Researcher: A tryptophan sits on a helix of our target, the core-binding (CB) domain-containing protein from Pseudonocardia, with small and hydrophobic side chains around it and several arginines farther along. The sequence may cover only one domain.

The target is: MNITGTTLGPFVAWLVTRERDEQTRRRHRMVVEHYLVWCRTERVPRHERRARYLAVPPGGITGDHAAEALERFDEFRRIQALTEVADR

The starting design, a 73-residue minibinder, is: NSLIFVFRVFAEENGDEEMLRLVLRVERRLARIEDPAERRRVRRRAERRFFRLMKRRNPEFYRALRAELAAAQ

The predicted pose of the binder on its target:
Amino acid sequence: MNITGTTLGPFVAWLVTRERDEQTRRRHRMVVEHYLVWCRTERVPRHERRARYLAVPPGGITGDHAAEALERFDEFRRIQALTEVADR
Amino acid sequence: NSLIFVFRVFAEENGDEEMLRLVLRVERRLARIEDPAERRRVRRRAERRFFRLMKRRNPEFYRALRAELAAAQ
């Protein structure tokens, strides 16, 4: 089961509005997907997750690429949170 | 886990006032629905409507969006 499905879909959809380059979007999606699974399996304290993930990036992805993807994800999360508050 | 905010961002960036009004109307309606199951049904119906509208107005953006959502599944 894709445990990232409820968050990943909206993120990649939003990313189309921010990033025109398809390769860059694919790279961001792969990092964020991996990060979300990693957070579930590694039981890392919430405030340490970003730093510890970036310290040991997955193979084939530079630390800079991982940091860029997570920065986009943080931006998305802020926008999503504001929208969900308005829906209440 | 709503795509409605994506349609809002799209409408705002393109200056599409008609689409923006529709998105805001849907958002206000969803805010009044307390039953989560009904809210999801109404949201999905609205999303289908917005996809059809976007396909008409910006096919290239529509295709990119559909491709990214499929890849994320």
């Amino acid at each position: 089961m894709n445990i990232t499905g409820t968050t990943l879909g909206p993120f990649v959809a939003w990313l189309v509005t921010r990033e025109r380059d398809e390769q860059t979007r694919r790279r961001h999606r792969m990092v964020v997907e991996h990060y979300l699974v990693w957070c579930r399996t590694e039981r890392v304290p919430r405030h340490e997750r970003r730093a510890r993930y970036l310290a040991v990036p997955p193979g084939g992805i530079t630390g800079d690429h991982a940091a860029e993807a997570l920065e986009r994800f943080d931006e998305f999360r802020r926008i999503q949170a504001l929208t969900e508050v308005a829906d209440r | 886990n709503s795509l409605i905010f994506v349609f809002r961002v799209f409408a705002e960036e393109n200056g599409d006032e008609e689409m923006l009004r529709l998105v805001l109307r849907v958002e206000r309606r969803l805010a009044r629905i307390e039953d989560p199951a009904e809210r999801r049904r109404v949201r999905r119906r609205a999303e289908r409507r917005f996809f059809r509208l976007m396909k008409r107005r910006n096919p290239e953006f529509y295709r990119a969006l559909r491709a990214e959502l499929a890849a994320a599944q």

Modeller: Nothing here is measured: the structures are predictions, and every effect on binding is inferred from how their interfaces are rated. The start has no reliable pose on the target. Each round substitutes binder residues and is compared with the working design, the best so far.

Researcher: What does E68Y+A72L do?

Modeller: Computed binding goes down. Both substitutions add hydrophobic bulk to binder helix 4, but neither version docks convincingly, so contacts cannot say why. The start remains the working design.

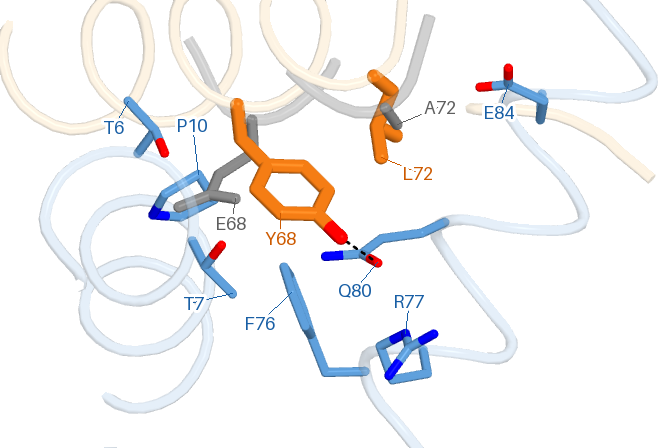
E68Y+A72L near target P10, F76 and Q80, with the old binder laid onto the new pose, old side chains gray, new ones orange and target residues blue. Here and below, any dashes link polar atoms that lie close in one sampled model; only those that persist from model to model count as bonds in the text.

Researcher: How about V6W+L69A?

Modeller: The pair lowers computed binding. Helix 1 gains a large ring and helix 4 loses most of a leucine, with the placement uncertain before and after.

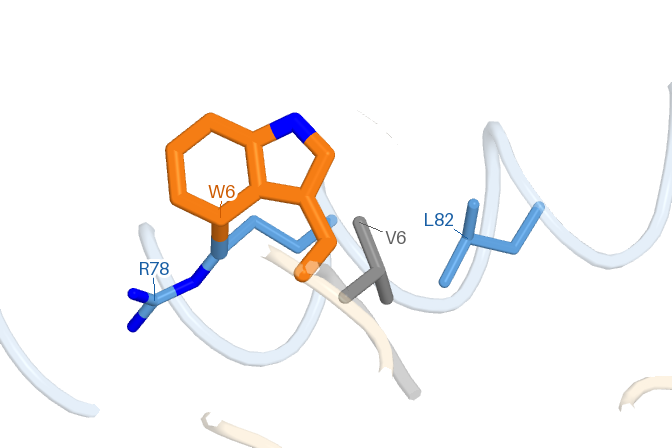
V6W near target R78 and L82, with the old binder laid onto the new pose.

Researcher: And E13L alone?

Modeller: Computed binding drops. Leucine removes a negative charge from helix 1, but there is still no dependable interface to interpret.

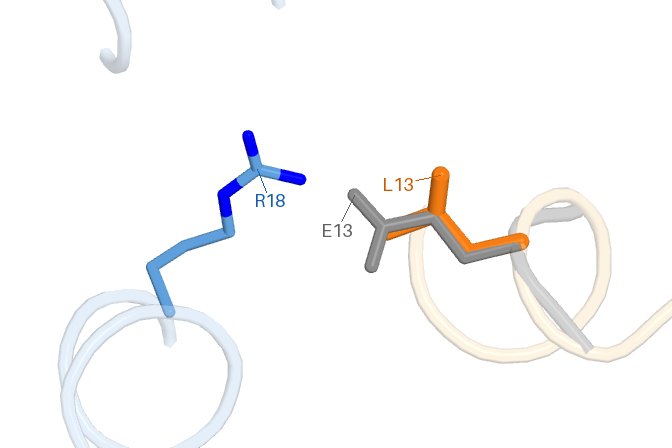
E13L near target R18, with the old binder laid onto the new pose.

Researcher: What comes of A64G?

Modeller: It takes computed binding down. Glycine tends to loosen helices and may do so in helix 4, though that is a guess while the pose stays unresolved.

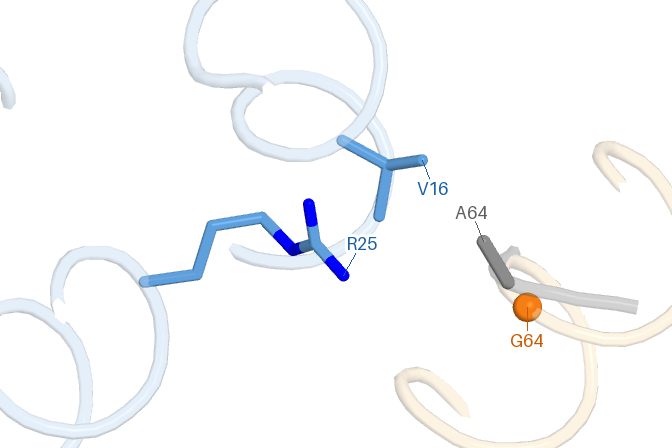
A64G near target V16 and R25.

Researcher: What about F5I+V9A+F61L+E68L?

Modeller: Computed binding falls. Helices 1 and 4 each lose an aromatic ring, a valine shrinks and a charge disappears. No clear pose emerges, and no single substitution can be blamed.

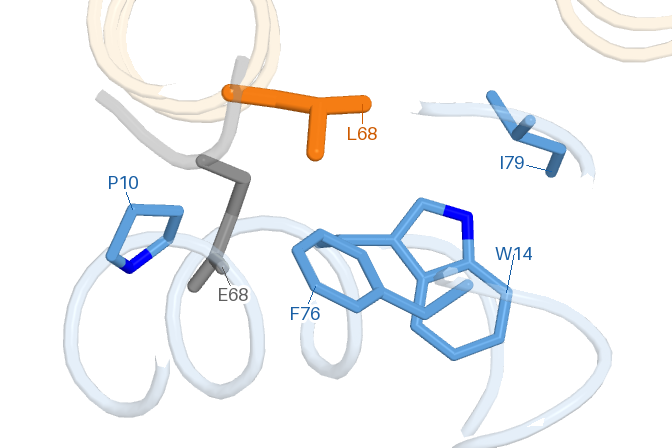
E68L near target P10, W14, F76 and I79, with the old binder laid onto the new pose.

Researcher: How does V9R fare?

Modeller: Down goes computed binding. A long, positive side chain replaces a compact hydrophobic one on helix 1, with no trustworthy contacts to account for the result.

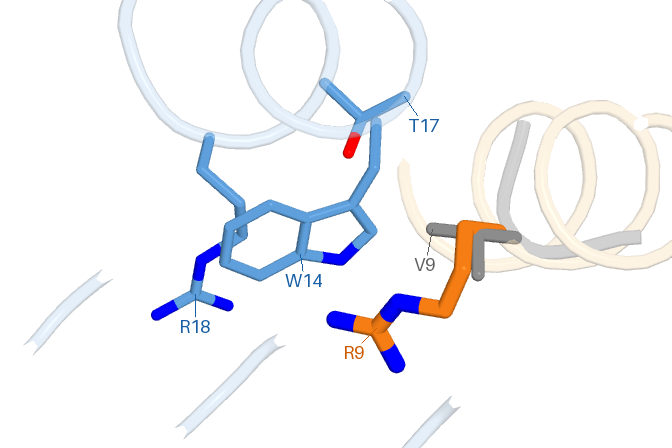
V9R near target W14, T17 and R18.

Researcher: And F5S+V6M+V9Y+E27R?

Modeller: This set also reduces computed binding. It reshapes a face of helix 1 and reverses a charge on helix 2 without settling the placement, so the working design is still the start.

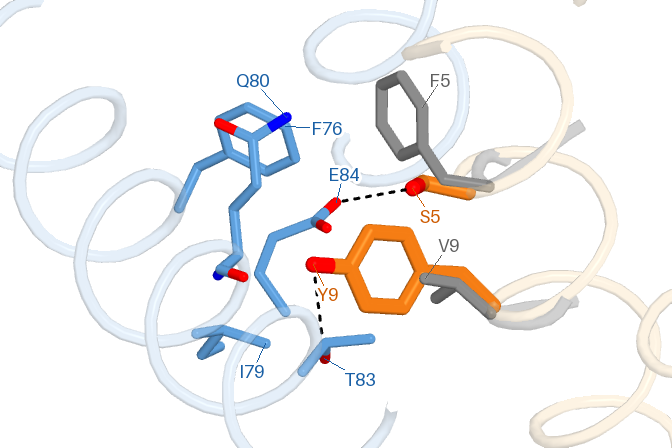
F5S+V9Y near target F76, I79, Q80 and T83, with the old binder laid onto the new pose.

Researcher: What happens with S2G?

Modeller: Computed binding goes up sharply, and a credible pose appears. Binder G2, in the loop before helix 1, only grazes target P10, so its own contact explains little. Glycine's small size or backbone freedom may let the neighbouring helix settle. S2G is carried forward.

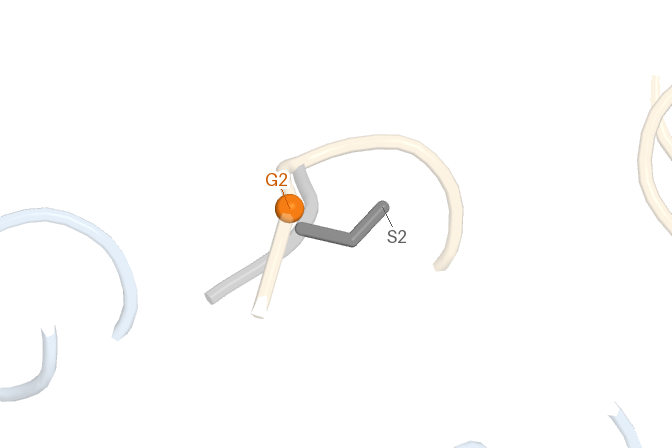
S2G, with no target residue close enough to be drawn.

Researcher: Next, F5W?

Modeller: Computed binding falls steeply. Binder F5, on helix 1, lies against target P10, W14, F76, I79 and T83, a largely hydrophobic patch well suited to a ring. With tryptophan the pose becomes unreliable. The larger ring may not be accommodated in this version of the binder, which keeps F5.

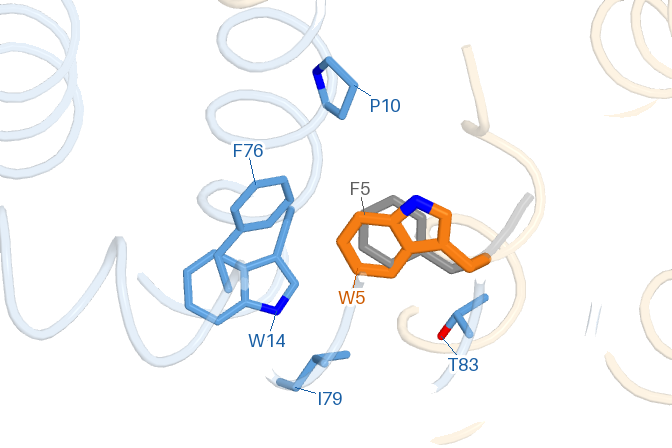
F5W with target P10, W14, F76, I79 and T83.

Researcher: What does R39V+E68L give?

Modeller: A large drop in computed binding. Binder R39, on helix 3, merely brushes target D87, whereas E68, on helix 4, rests on target V12, V16 and R25 and forms a salt bridge with that arginine. Leucine cannot pair with a charge, which plausibly contributes to the loss of a firm pose, but R39V may share the blame.

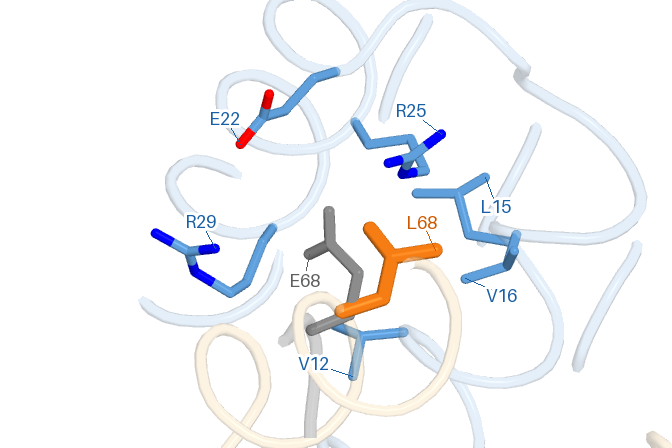
E68L near target V12, V16 and R25, with the variant laid onto the earlier design's pose.

Researcher: And E13Q+E27Q?

Modeller: Computed binding goes up. On helix 1, binder E13 has a salt bridge with target R18; Q13 instead lies against target T17 and hydrogen-bonds to its backbone. Glutamine's amide can donate a hydrogen bond, which glutamate's carboxylate cannot. On helix 2, E27 skims target T83 and D87, and Q27 only T83. Removing a negative charge near an aspartate may also help, so the credit is unassigned. Both join the working design.

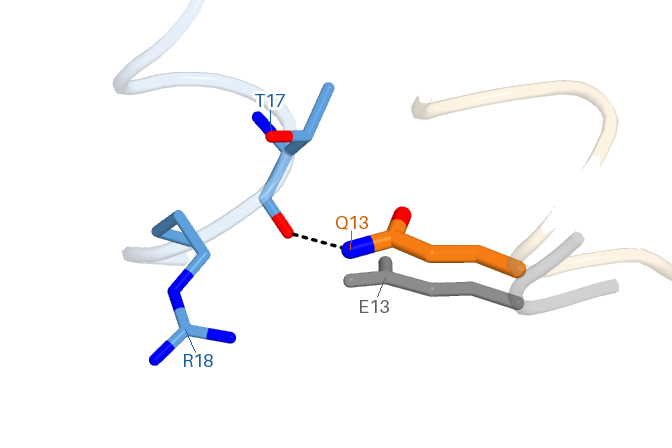
E13Q with target T17 and R18.

Researcher: How does Q27L+R43H turn out?

Modeller: Computed binding goes down by a wide margin. Binder L27 trades the light touch on target T83 for packing against D87, a charged partner poorly suited to leucine. Position 43, on helix 3, has no consistent contact either way. Elsewhere, binder L69 loses its contact with target A13, so the effect may extend beyond the substituted sites.

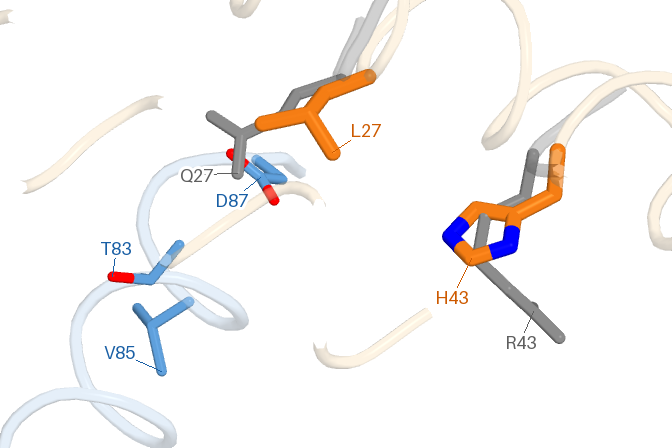
Q27L+R43H with target T83, V85 and D87.

Researcher: What about F61L+R66Q?

Modeller: It sends computed binding far down and leaves the placement in doubt. Both positions are on helix 4, where F61 covers target V16 and T17 and R66 has no lasting target contact. Losing the broad ring over those methyl-bearing side chains is the likelier cause, though it is not isolated.

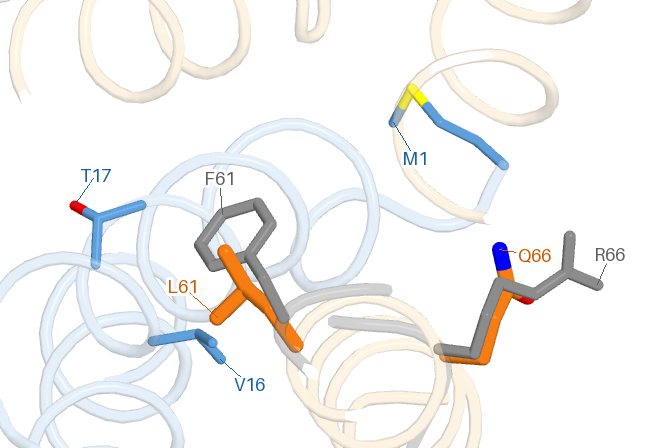
F61L+R66Q with target V16 and T17.

Researcher: And R44Y+A72Q?

Modeller: Computed binding drops heavily, with no convincing pose left. Binder R44, on helix 3, makes no regular contact, but A72 nestles against target L8 and V12. Glutamine may be too long and polar for that hydrophobic spot, although an effect of the tyrosine cannot be excluded.

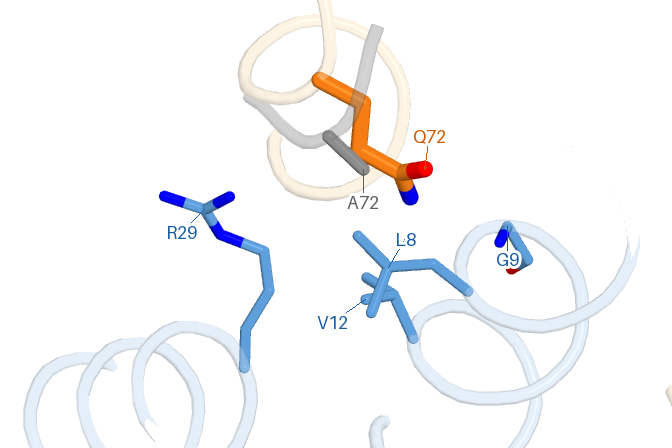
A72Q with target L8, G9, V12 and R29.

Researcher: What follows from F5R+F10N+A31G+A71L?

Modeller: A steep fall in computed binding, and the docking becomes uncertain. Binder F5 sits against target P10, W14, F76 and Q80, so arginine would bring a charge into a mostly nonpolar patch. That is the leading suspect among several. F10, on helix 1, just reaches target T17; A71, on helix 4, grazes target R29; and A31, on helix 2, has no stable contact.

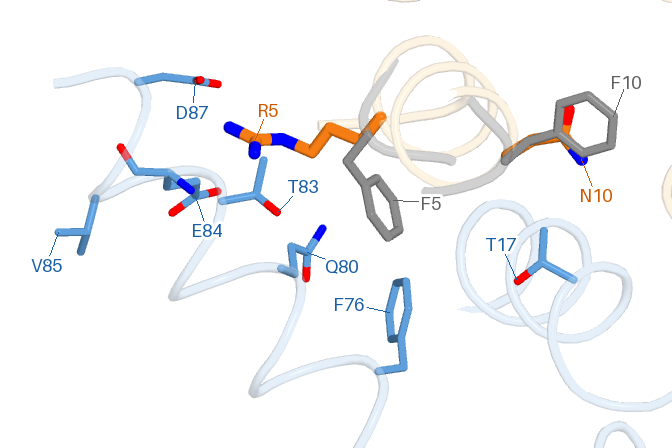
F5R+F10N with target T17, F76, Q80 and T83.

Researcher: How about G2R+A31I+L69N+A72I?

Modeller: Computed binding goes down a long way, and the pose is no longer dependable. Arginine replaces the helpful glycine beside target P10. Asparagine puts a polar group where binder L69 meets target G9 and A13, and isoleucine may crowd the place A72 occupies against target L8 and V12. Any of these could hurt, as could A31I, although A31 makes no persistent contact.

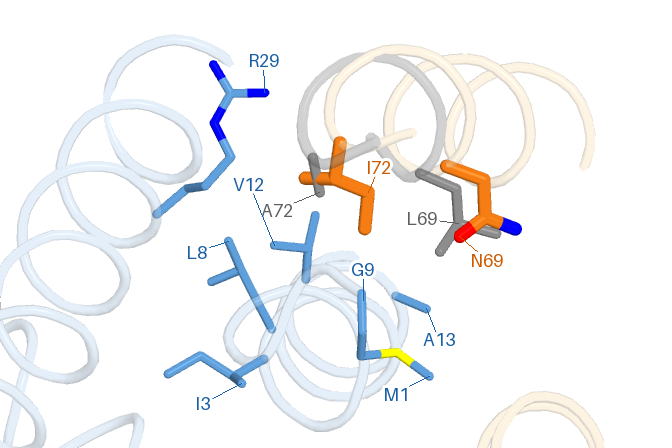
L69N+A72I with target L8, G9, V12 and A13.

Researcher: And N1G+F5W+F10Y+K55R?

Modeller: Computed binding rises, and all four enter the working design. Binder N1 only brushes target P10 and Q80, whereas G1 makes a backbone hydrogen bond to target E84. W5 keeps the contacts of F5 with target W14, F76 and Q80, gives up P10, and extends over I79, T83 and E84. Y10 grazes target T17 as F10 does, and position 55, on helix 3, stays without a regular partner. Elsewhere, binder Q27 gains packing on target V85, while L69 loses target A13.

F5W alone lowers computed binding sharply in the earlier design, so its effect may depend on its surroundings. Perhaps G1, or the glutamines already at 13 and 27, let the larger ring fit. The gain cannot be pinned on any one substitution.

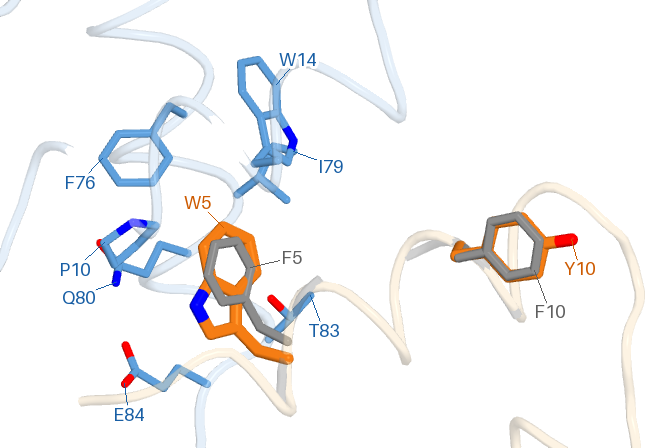
F5W+F10Y with target P10, W14, F76, I79, Q80, T83 and E84.

Researcher: What does A31V do?

Modeller: Computed binding stays about level. Binder A31 lightly touches target V85, while V31 leans on target A86. A little more hydrophobic contact at this edge seems to add nothing, and the working design keeps alanine.

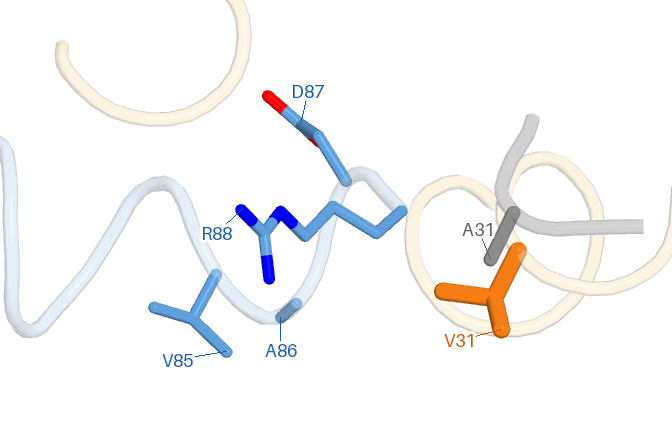
A31V with target V85, A86 and D87.

Researcher: And V9M+Q13A?

Modeller: Computed binding goes down sharply, and no reliable pose remains. Both binder positions face target T17: V9 packs against it and Q13 hydrogen-bonds to its backbone. Alanine cannot make that side-chain bond, and the longer methionine may fit less neatly, but their effects cannot be separated.

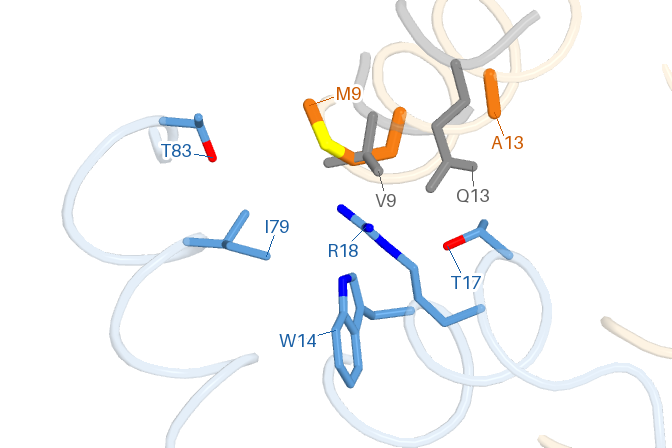
V9M+Q13A with target W14, T17 and R18.

Researcher: Which design is best overall?

Modeller: The one combining S2G, E13Q+E27Q and N1G+F5W+F10Y+K55R. Its computed binding is far above the start's and its interface is confidently predicted, though whether it really binds is unknown.

Its sequence is: GGLIWVFRVYAEQNGDEEMLRLVLRVQRRLARIEDPAERRRVRRRAERRFFRLMRRRNPEFYRALRAELAAAQ

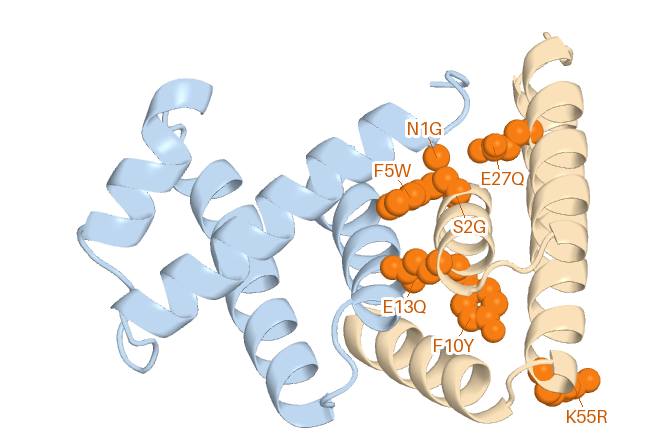
The whole final complex, with the target pale blue, the binder pale orange and side chains that differ from the start as orange spheres.

Researcher: So what does this target want from a binder?

Modeller: The predictions favor an aromatic ring at binder position 5 against target W14, F76 and I79, with tryptophan succeeding only alongside other substitutions. Compact hydrophobic residues accompany it: L3 on target P10, V6 on target A13 and W14, and V9 on target T17. Glycine is favored at position 2, and the best design has another at 1, bonded through its backbone to target E84.

Binder helix 4 supplies a further nonpolar surface, with F61 on target V16 and T17, L65 on target A13, L69 on target G9, and a small A72 against target L8 and V12. Beside it, binder A71 meets target R29.

Polar partners complete the modelled interface. Binder Q13 and Q27 hydrogen-bond to the backbone of target T17 and T83 respectively, binder E68 pairs with target R25, and target D87 has a salt bridge with binder R43 and packing from R39.

The predictions argue against a charge at 5, a smaller residue at 61, a polar one at 69, extra bulk at 72, and nonpolar replacements at 13, 27 or 68. Most of those warnings come from combined substitutions, so each is an inference about its position.